Side-chain substitutions in a minibinder against an NTF2 fold protein

Our target was an NTF2 fold domain-containing protein from Empedobacter.

Target sequence: MNHIFLSLSFVFLLFNYSCGQDSKNRIALSKEAAEYQLKEVLANNKLHNIINSKDKIIKNQETLISVIEPILFDIYGKKNIEDQKPYGINDFGNYYVVNGTLDKNYIGGTFLIIIDKRNAQILKMTHGK

Starting binder sequence: SDADELAEDDEVDLDVRVYDGDTLTTYKVNVPASSIEKLMEWLWDNSDDGPISFEVKYPTDKVKKLLEKAKKKLEEEDLESKD

Backbone model:
Amino acid sequence: MNHIFLSLSFVFLLFNYSCGQDSKNRIALSKEAAEYQLKEVLANNKLHNIINSKDKIIKNQETLISVIEPILFDIYGKKNIEDQKPYGINDFGNYYVVNGTLDKNYIGGTFLIIIDKRNAQILKMTHGK
Amino acid sequence: SDADELAEDDEVDLDVRVYDGDTLTTYKVNVPASSIEKLMEWLWDNSDDGPISFEVKYPTDKVKKLLEKAKKKLEEEDLESKD
Repeated sequence: MNHIFLSLSFVFLLFNYSCGQDSKNRIALSKEAAEYQLKEVLANNKLHNIINSKDKIIKNQETLISVIEPILFDIYGKKNIEDQKPYGINDFGNYYVVNGTLDKNYIGGTFLIIIDKRNAQILKMTHGK
Repeated sequence: SDADELAEDDEVDLDVRVYDGDTLTTYKVNVPASSIEKLMEWLWDNSDDGPISFEVKYPTDKVKKLLEKAKKKLEEEDLESKD
């Protein structure tokens, strides 16, 4: 009785291991291998911001908007942010400063985001009331 | 009599938009001009620096000035309390 129960549990474990990795015909990191990559970077600050590009990764306003809007929409609401168009966009070399706007005859809060073009780091993101 | 006192009893139509995430709710309110400061305090107390914000459409420059004065006072109070 105990032999049969242990054998069934062992087969169940092996079955689970093989099922998830081969089903999609793609080679990807396992979750464990991905976690190891993360731990190596977190353990050594010199591995932060290793970007295989000589230029800025946010190269133009189209890329800028595509990068910031998903974040702004999720945090502040898509309807809210879209109603703050047209955005104020100011280019200061390595940085973009972007602010929301309001219709004429309205008083209210808008967003502000400051982003480093070189690595897409958000330096500041706020929304007034 | 001062000209500044004439606006207090005038009724003012305001459109108030409140955003809560993806939800926009619009309120059409009619209040005495003297109640504008309390209305702004209520909106301010029921919003934050994130998912809940508001916009107020004003009908005249005089109402705009009342709204701006109330907003400036509330902003100064927030700076004094610190985050």

Every structure and binding change described here was predicted by computation, and none was measured.

It was through G21A, K57I and Y58R that the binder was first modified, and its predicted affinity fell steeply. In the starting design, binder K57 and Y58 lay against target N105 and Y106, with a backbone hydrogen bond joining Y58 to N105. The mutant could not be placed reliably on the target, so the starting design remained the parent, the best design so far and the base for further substitutions.

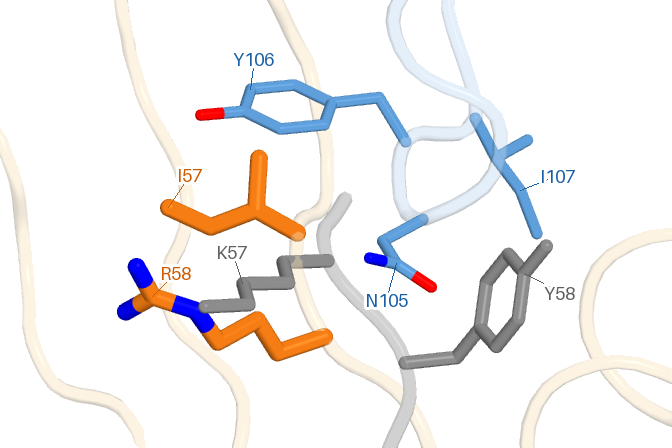
Y58R and K57I beside target N105, Y106 and I107, with old side chains gray, new ones orange and target residues blue. Throughout, dashed lines are the polar contacts of just the one model drawn; the text follows the consensus of the predictions, so the two can differ.

Under S47A, D48T and Y58H, predicted binding was worse. Histidine kept none of the tyrosine's steady contacts, and the binder shifted, its V56 trading a backbone hydrogen bond with target I107 for one with target N105. The substitutions together may have disturbed the alignment of the paired strands.

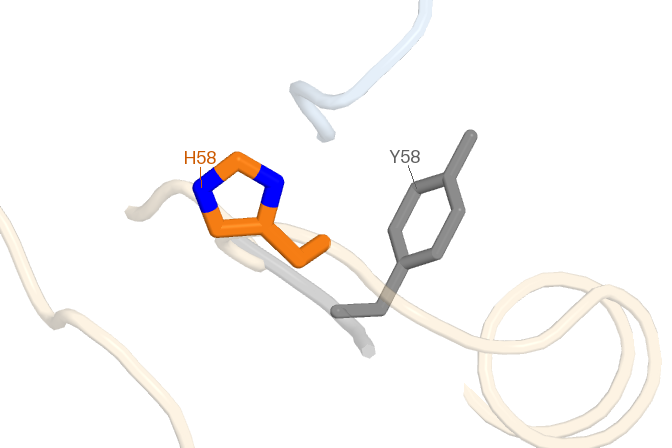
Y58H, with the parent laid onto the mutant's pose.

Probably, D22E, W44Y and Y58W left the binder holding the target far less tightly, as modelled. In the parent, D22 hydrogen-bonded to the backbone of target K78, and W44 rested on target K129. With three separate contact regions altered and no dependable pose, the blame could not be assigned.

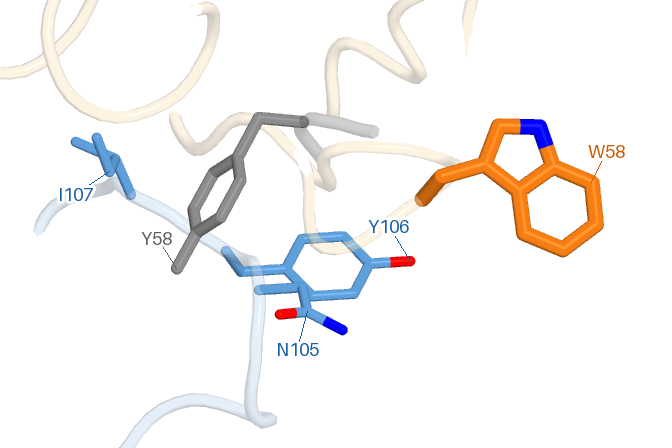
Y58W laid onto the parent's pose, near target N105, Y106 and I107.

On the matter of R17K, D22E and D49V, computed binding suffered badly. Binder R17 had both leaned on and hydrogen-bonded to target Y106. Lysine keeps the charge but lacks arginine's flat guanidinium group, which may have mattered, although the mutant's placement was too uncertain to tell.

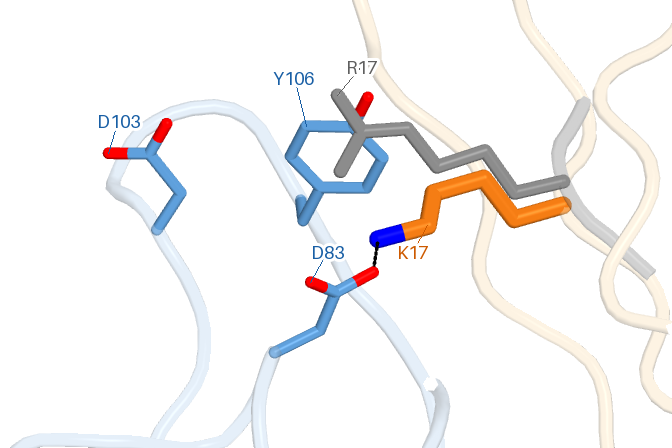
R17K with target D83, D103 and Y106.

Carrying R17L, Y58Q and D78A, the binder was predicted to bind much worse than the parent. Leucine could not supply R17's side-chain hydrogen bond to target Y106, nor alanine D78's salt bridge to target K129. Either loss, or that of the Y58 ring, might explain why no convincing complex emerged.

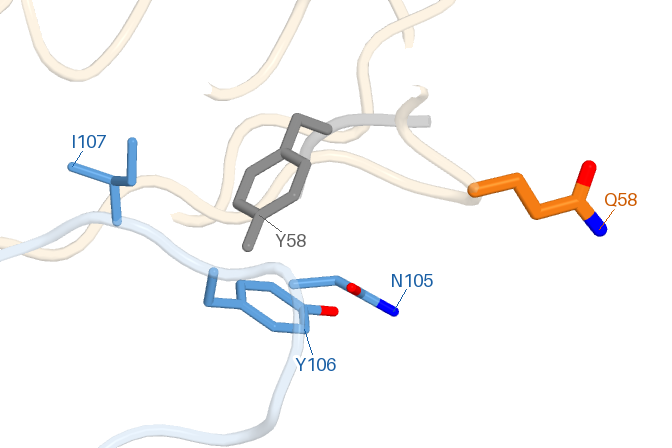
Y58Q superimposed on the parent's pose, beside target N105, Y106 and I107.

So here was the deal with the Y19F and W44T mutant: its modelled binding was far worse. Binder Y19 had nestled against target K79, N80 and D83, hydrogen-bonding to the aspartate. Phenylalanine removed its hydroxyl, while threonine removed the broad ring beside target K129. No reliable pose was available to separate the two effects.

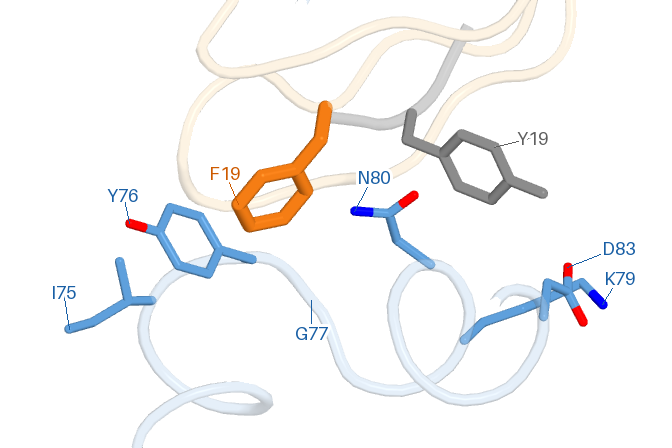
Y19F among target residues including K79, N80 and D83.

It was through D10Q, L24V and E55V that the binder was next modified, and its predicted affinity rose. In the binder's third strand, V55 kept the glutamate's contacts with target L102 and Y106 and added target G108. Valine favors strands and plausibly suited this nonpolar patch better than a charge did, though it was not tested alone. Binder V24 still touched target K79, Q10 made no lasting contact, and W44 gained a backbone hydrogen bond to target K129. This mutant became the parent.

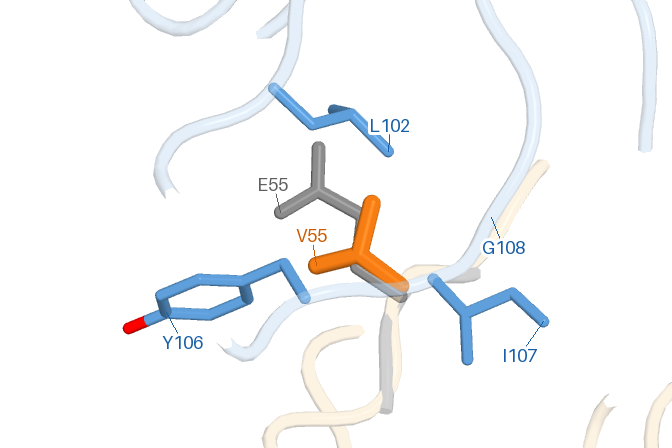
E55V facing target L102, Y106, I107 and G108.

Under Y19F, G21E, F54V and V55Q, computed binding was weaker. Binder F19 kept its packing but lost the hydrogen bond to target D83. Binder Q55 bonded to that aspartate instead, giving up target Y106 and G108. Meanwhile, binder V54 lacked the phenylalanine's backbone bonds to target G109 and K129. New polar contacts elsewhere apparently did not compensate.

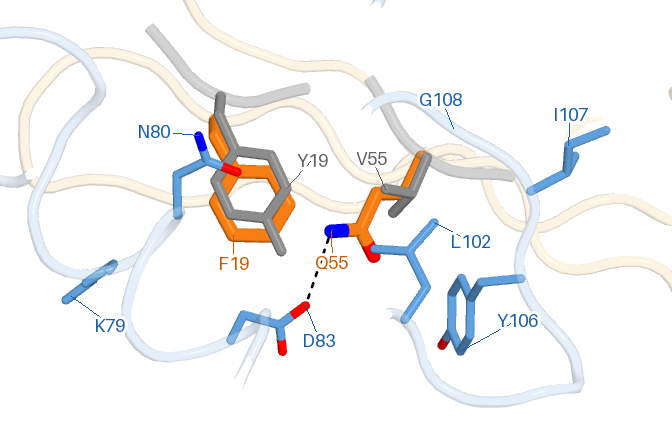
V55Q and Y19F with target residues including K79, D83, L102 and Y106.

By prediction, D48R, K57Y, Y58L and E68D probably left the binder attached much less tightly. The parent's K57, Y58 and E68 together covered target N105 through I107. Reshaping all three may have spoiled that fit, but the new contacts could not be established.

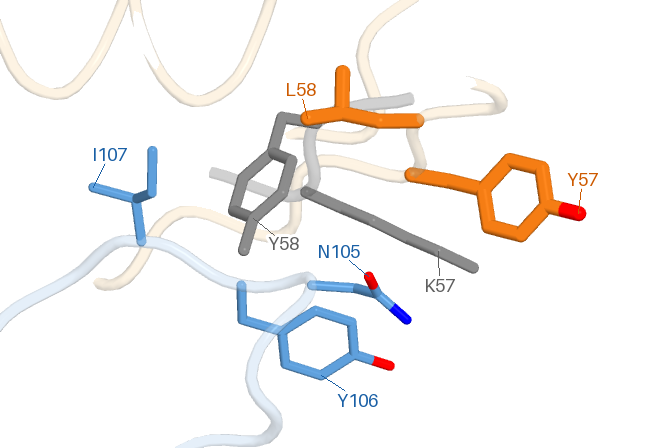
Y58L and K57Y near target N105, Y106 and I107.

As for R17Y, Y19L and W44K, predicted binding suffered severely. In the parent, R17 formed a salt bridge and Y19 a hydrogen bond with target D83, and both partners were now replaced. W44K also put a positive charge where tryptophan had met target K129. These were plausible liabilities, with no trustworthy pose to confirm them.

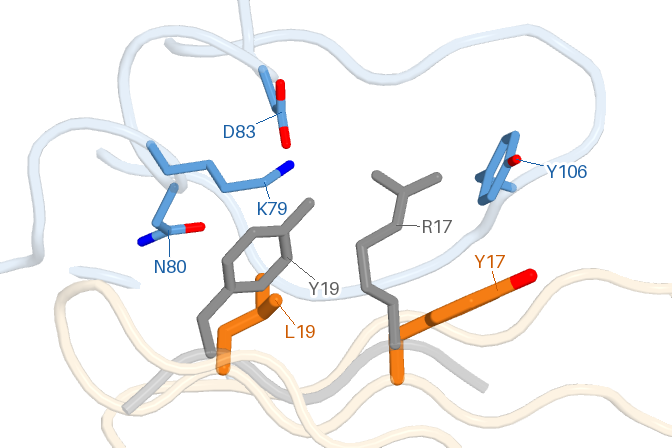
Y19L and R17Y with target K79, N80, D83 and Y106.

Carrying V55I, L67S and D78S, the binder was expected to bind far worse than the parent. Its second helix had offered L67 to target I107 and D78 to target K129, and small, neutral serines seemed poor replacements for a hydrophobic contact and a salt bridge. The pose was unresolved, leaving the isoleucine's effect unknown.

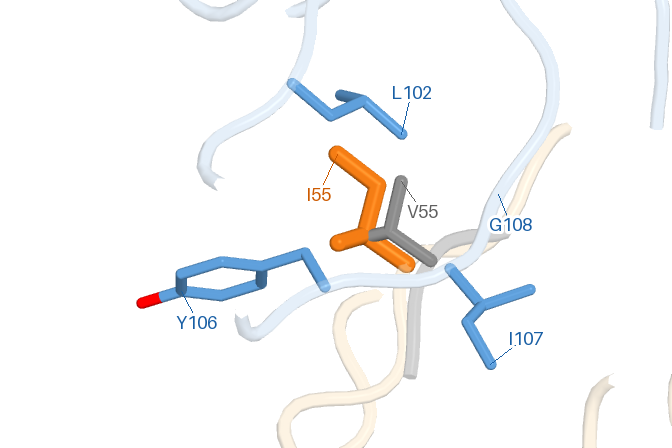
V55I beside target L102, Y106, I107 and G108.

Here was the story with D48Y, F54D, V55L and E68V: computed binding was much worse. Binder F54 had lain against target K129, and V55 against target L102, Y106 and G108. Aspartate favors strands much less than phenylalanine does, so the pairing strand may have suffered, though no clear binding arrangement was found.

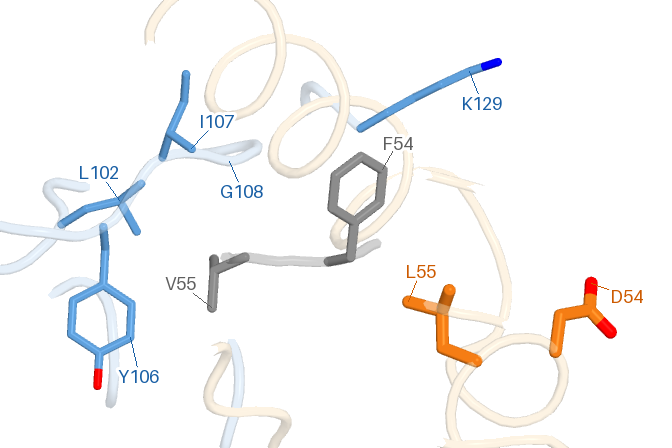
V55L and F54D laid onto the parent's pose, with target residues including L102, Y106 and K129.

It was through Y58H and K64R that the parent was then changed, and its modelled affinity fell. Binder H58 kept the backbone bond to target N105 and added hydrogen bonds to the backbone of target K104 and N105, while R64 reached target I107. However, binder F54 lost its bond to target G109 and its packing against target K129. Losses at one end of the strand may have outweighed gains at the other.

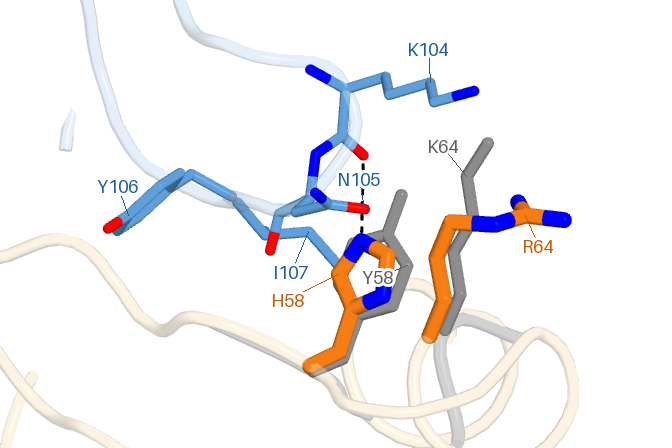
Y58H and K64R with target K104, N105, Y106 and I107.

Under F54Y, Y58R and D78T, predicted binding was far worse. Binder Y54 only grazed the target, without the backbone bonds to target G109 and K129, and T78 lost the salt bridge to that lysine. Binder R58 retained its backbone bond to target N105 but none of the tyrosine's packing. Both ends of the strand seemed to have loosened.

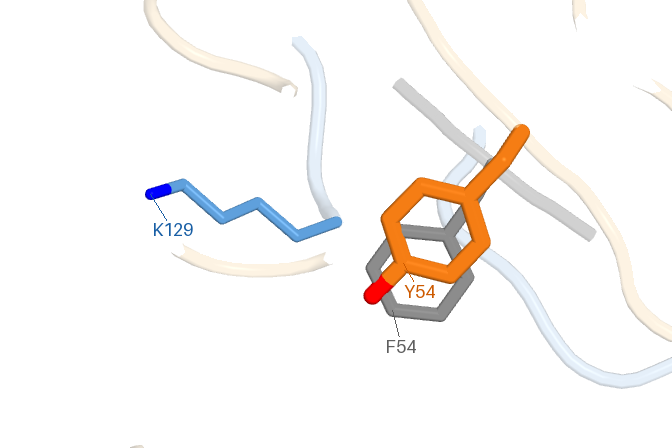
F54Y beside target K129.

Probably, Y19K, S47Y, S53W and K57F left the binder with a much weaker hold, according to the prediction. Lysine replaced the ring lying on target K79, N80 and D83, and bulky aromatics replaced two serines near target K129. Crowding was possible, but the complex was too uncertain to show it.

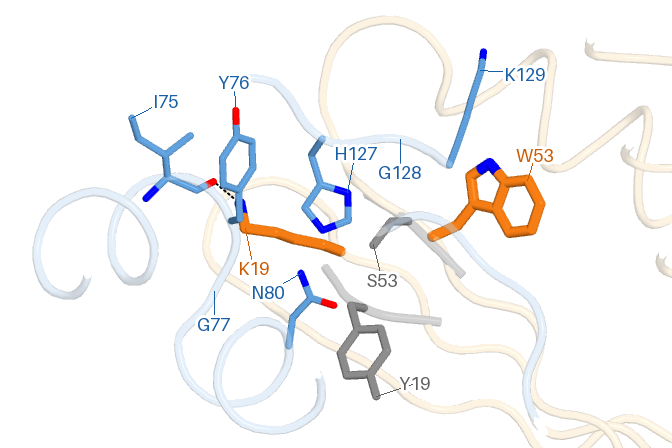
S53W and Y19K among target residues including Y76, N80, H127 and K129.

When it came to S47Q, S53T and Y58L, modelled binding suffered. Binder L58 preserved the tyrosine's contacts and added target I107, while Q47 settled against target K129 as T53 left it. Yet binder F54 again lost its bond to target G109 and its packing on K129, which may have cost more than the additions returned.

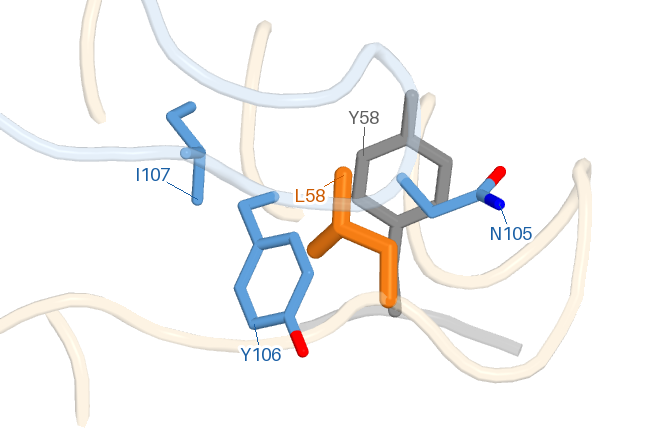
Y58L with target N105, Y106 and I107.

Carrying S47A, D48V, I52A and E68R, the binder was predicted to bind better than the parent. In a binder loop, V48 rested against target K129, which the aspartate had only brushed, and P51 now met target I75 and Y76. A less polar loop may have seated more snugly, although neither new alanine made steady contact. Binder R68 still touched target I107, K71 gained target G108, and D22 lost its hydrogen bond to target K78. All four substitutions passed into the new parent, their separate contributions unknown.

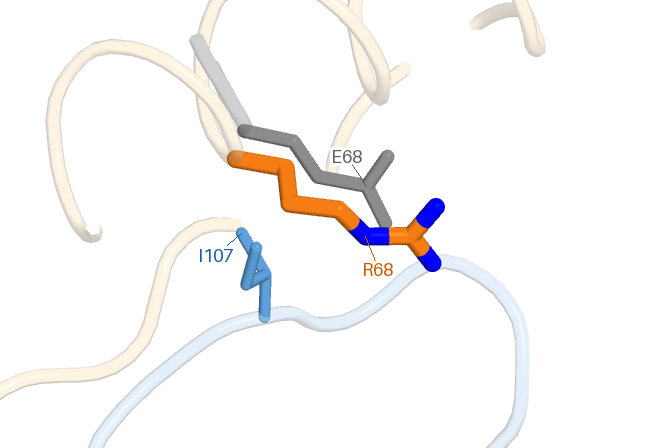
E68R next to target I107.

So here was the deal with V24I, V48D and S53P: predicted binding was worse. Binder I24 still met target K79, but the restored D48 let go of target K129. Binder P53 touched target H127 in place of K129, and neighboring F54 lost its backbone bonds to the target. Proline constrains the backbone and may have distorted the strand.

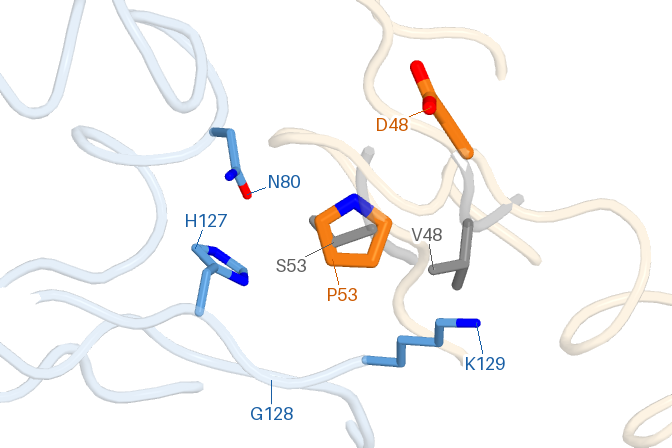
S53P and V48D with target N80, H127, G128 and K129.

It was through K71R and K73R that the binder's second helix was modified, and computed affinity rose. Binder R71 stayed against target G108 but no longer packed against target I107, and position 73 had no steady contact before or after. The contacts did not explain the gain. Both substitutions were kept.

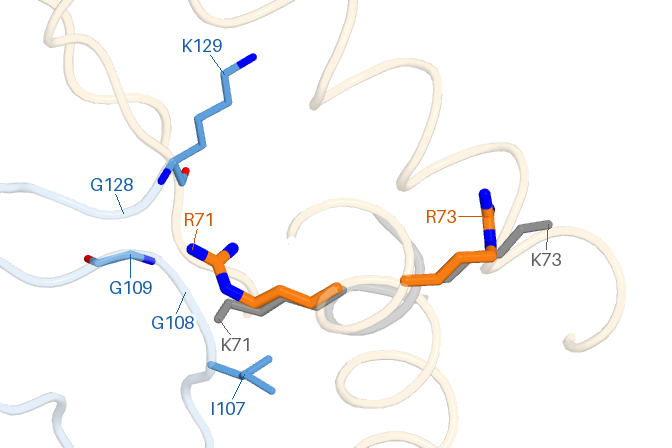
K71R and K73R with target residues including I107, G108 and K129.

That mutant was the best design overall, predicted to bind far better than the start. It carried D10Q, L24V, S47A, D48V, I52A, E55V, E68R, K71R and K73R.

Final binder sequence: SDADELAEDQEVDLDVRVYDGDTVTTYKVNVPASSIEKLMEWLWDNAVDGPASFVVKYPTDKVKKLLRKARKRLEEEDLESKD

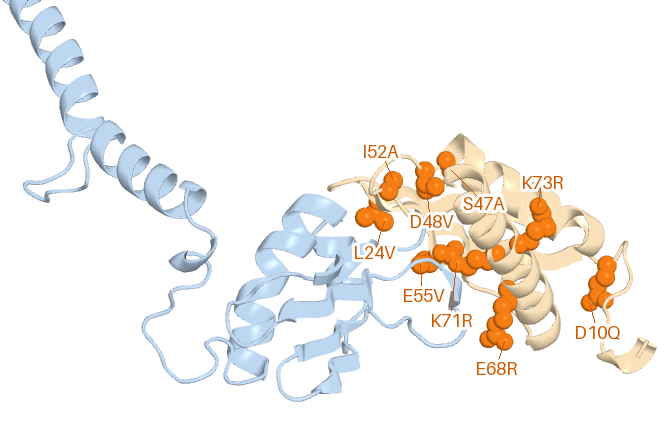
The whole final complex, with the target pale blue, the binder pale orange and side chains that differ from the start as orange spheres.

So what did this target want? The predictions favored a binder whose F54, V56 and Y58 paired backbone to backbone with target G109, K129, I107 and N105. Along that stretch they favored phenylalanine at 54, a compact hydrophobic valine at 55 against target L102 and Y106, and lysine and tyrosine at 57 and 58. Around target K129, they favored the binder's broad W44, nonpolar V48, small S53 and acidic D78. Binder R17 and Y19 supplied a charge and a hydroxyl for target D83, with V24 against target K79, while L67 and the long arginines at 68 and 71 covered target I107 and G108.

The predictions disfavored every mutant that replaced binder R17, Y19, W44, S53, F54, K57, Y58 or D78, although those substitutions always came with others, so no single residue was proved essential. The clearest thing to avoid was gaining new contacts at the cost of binder F54's backbone pairing, since predicted binding fell whenever that pairing was seen to weaken.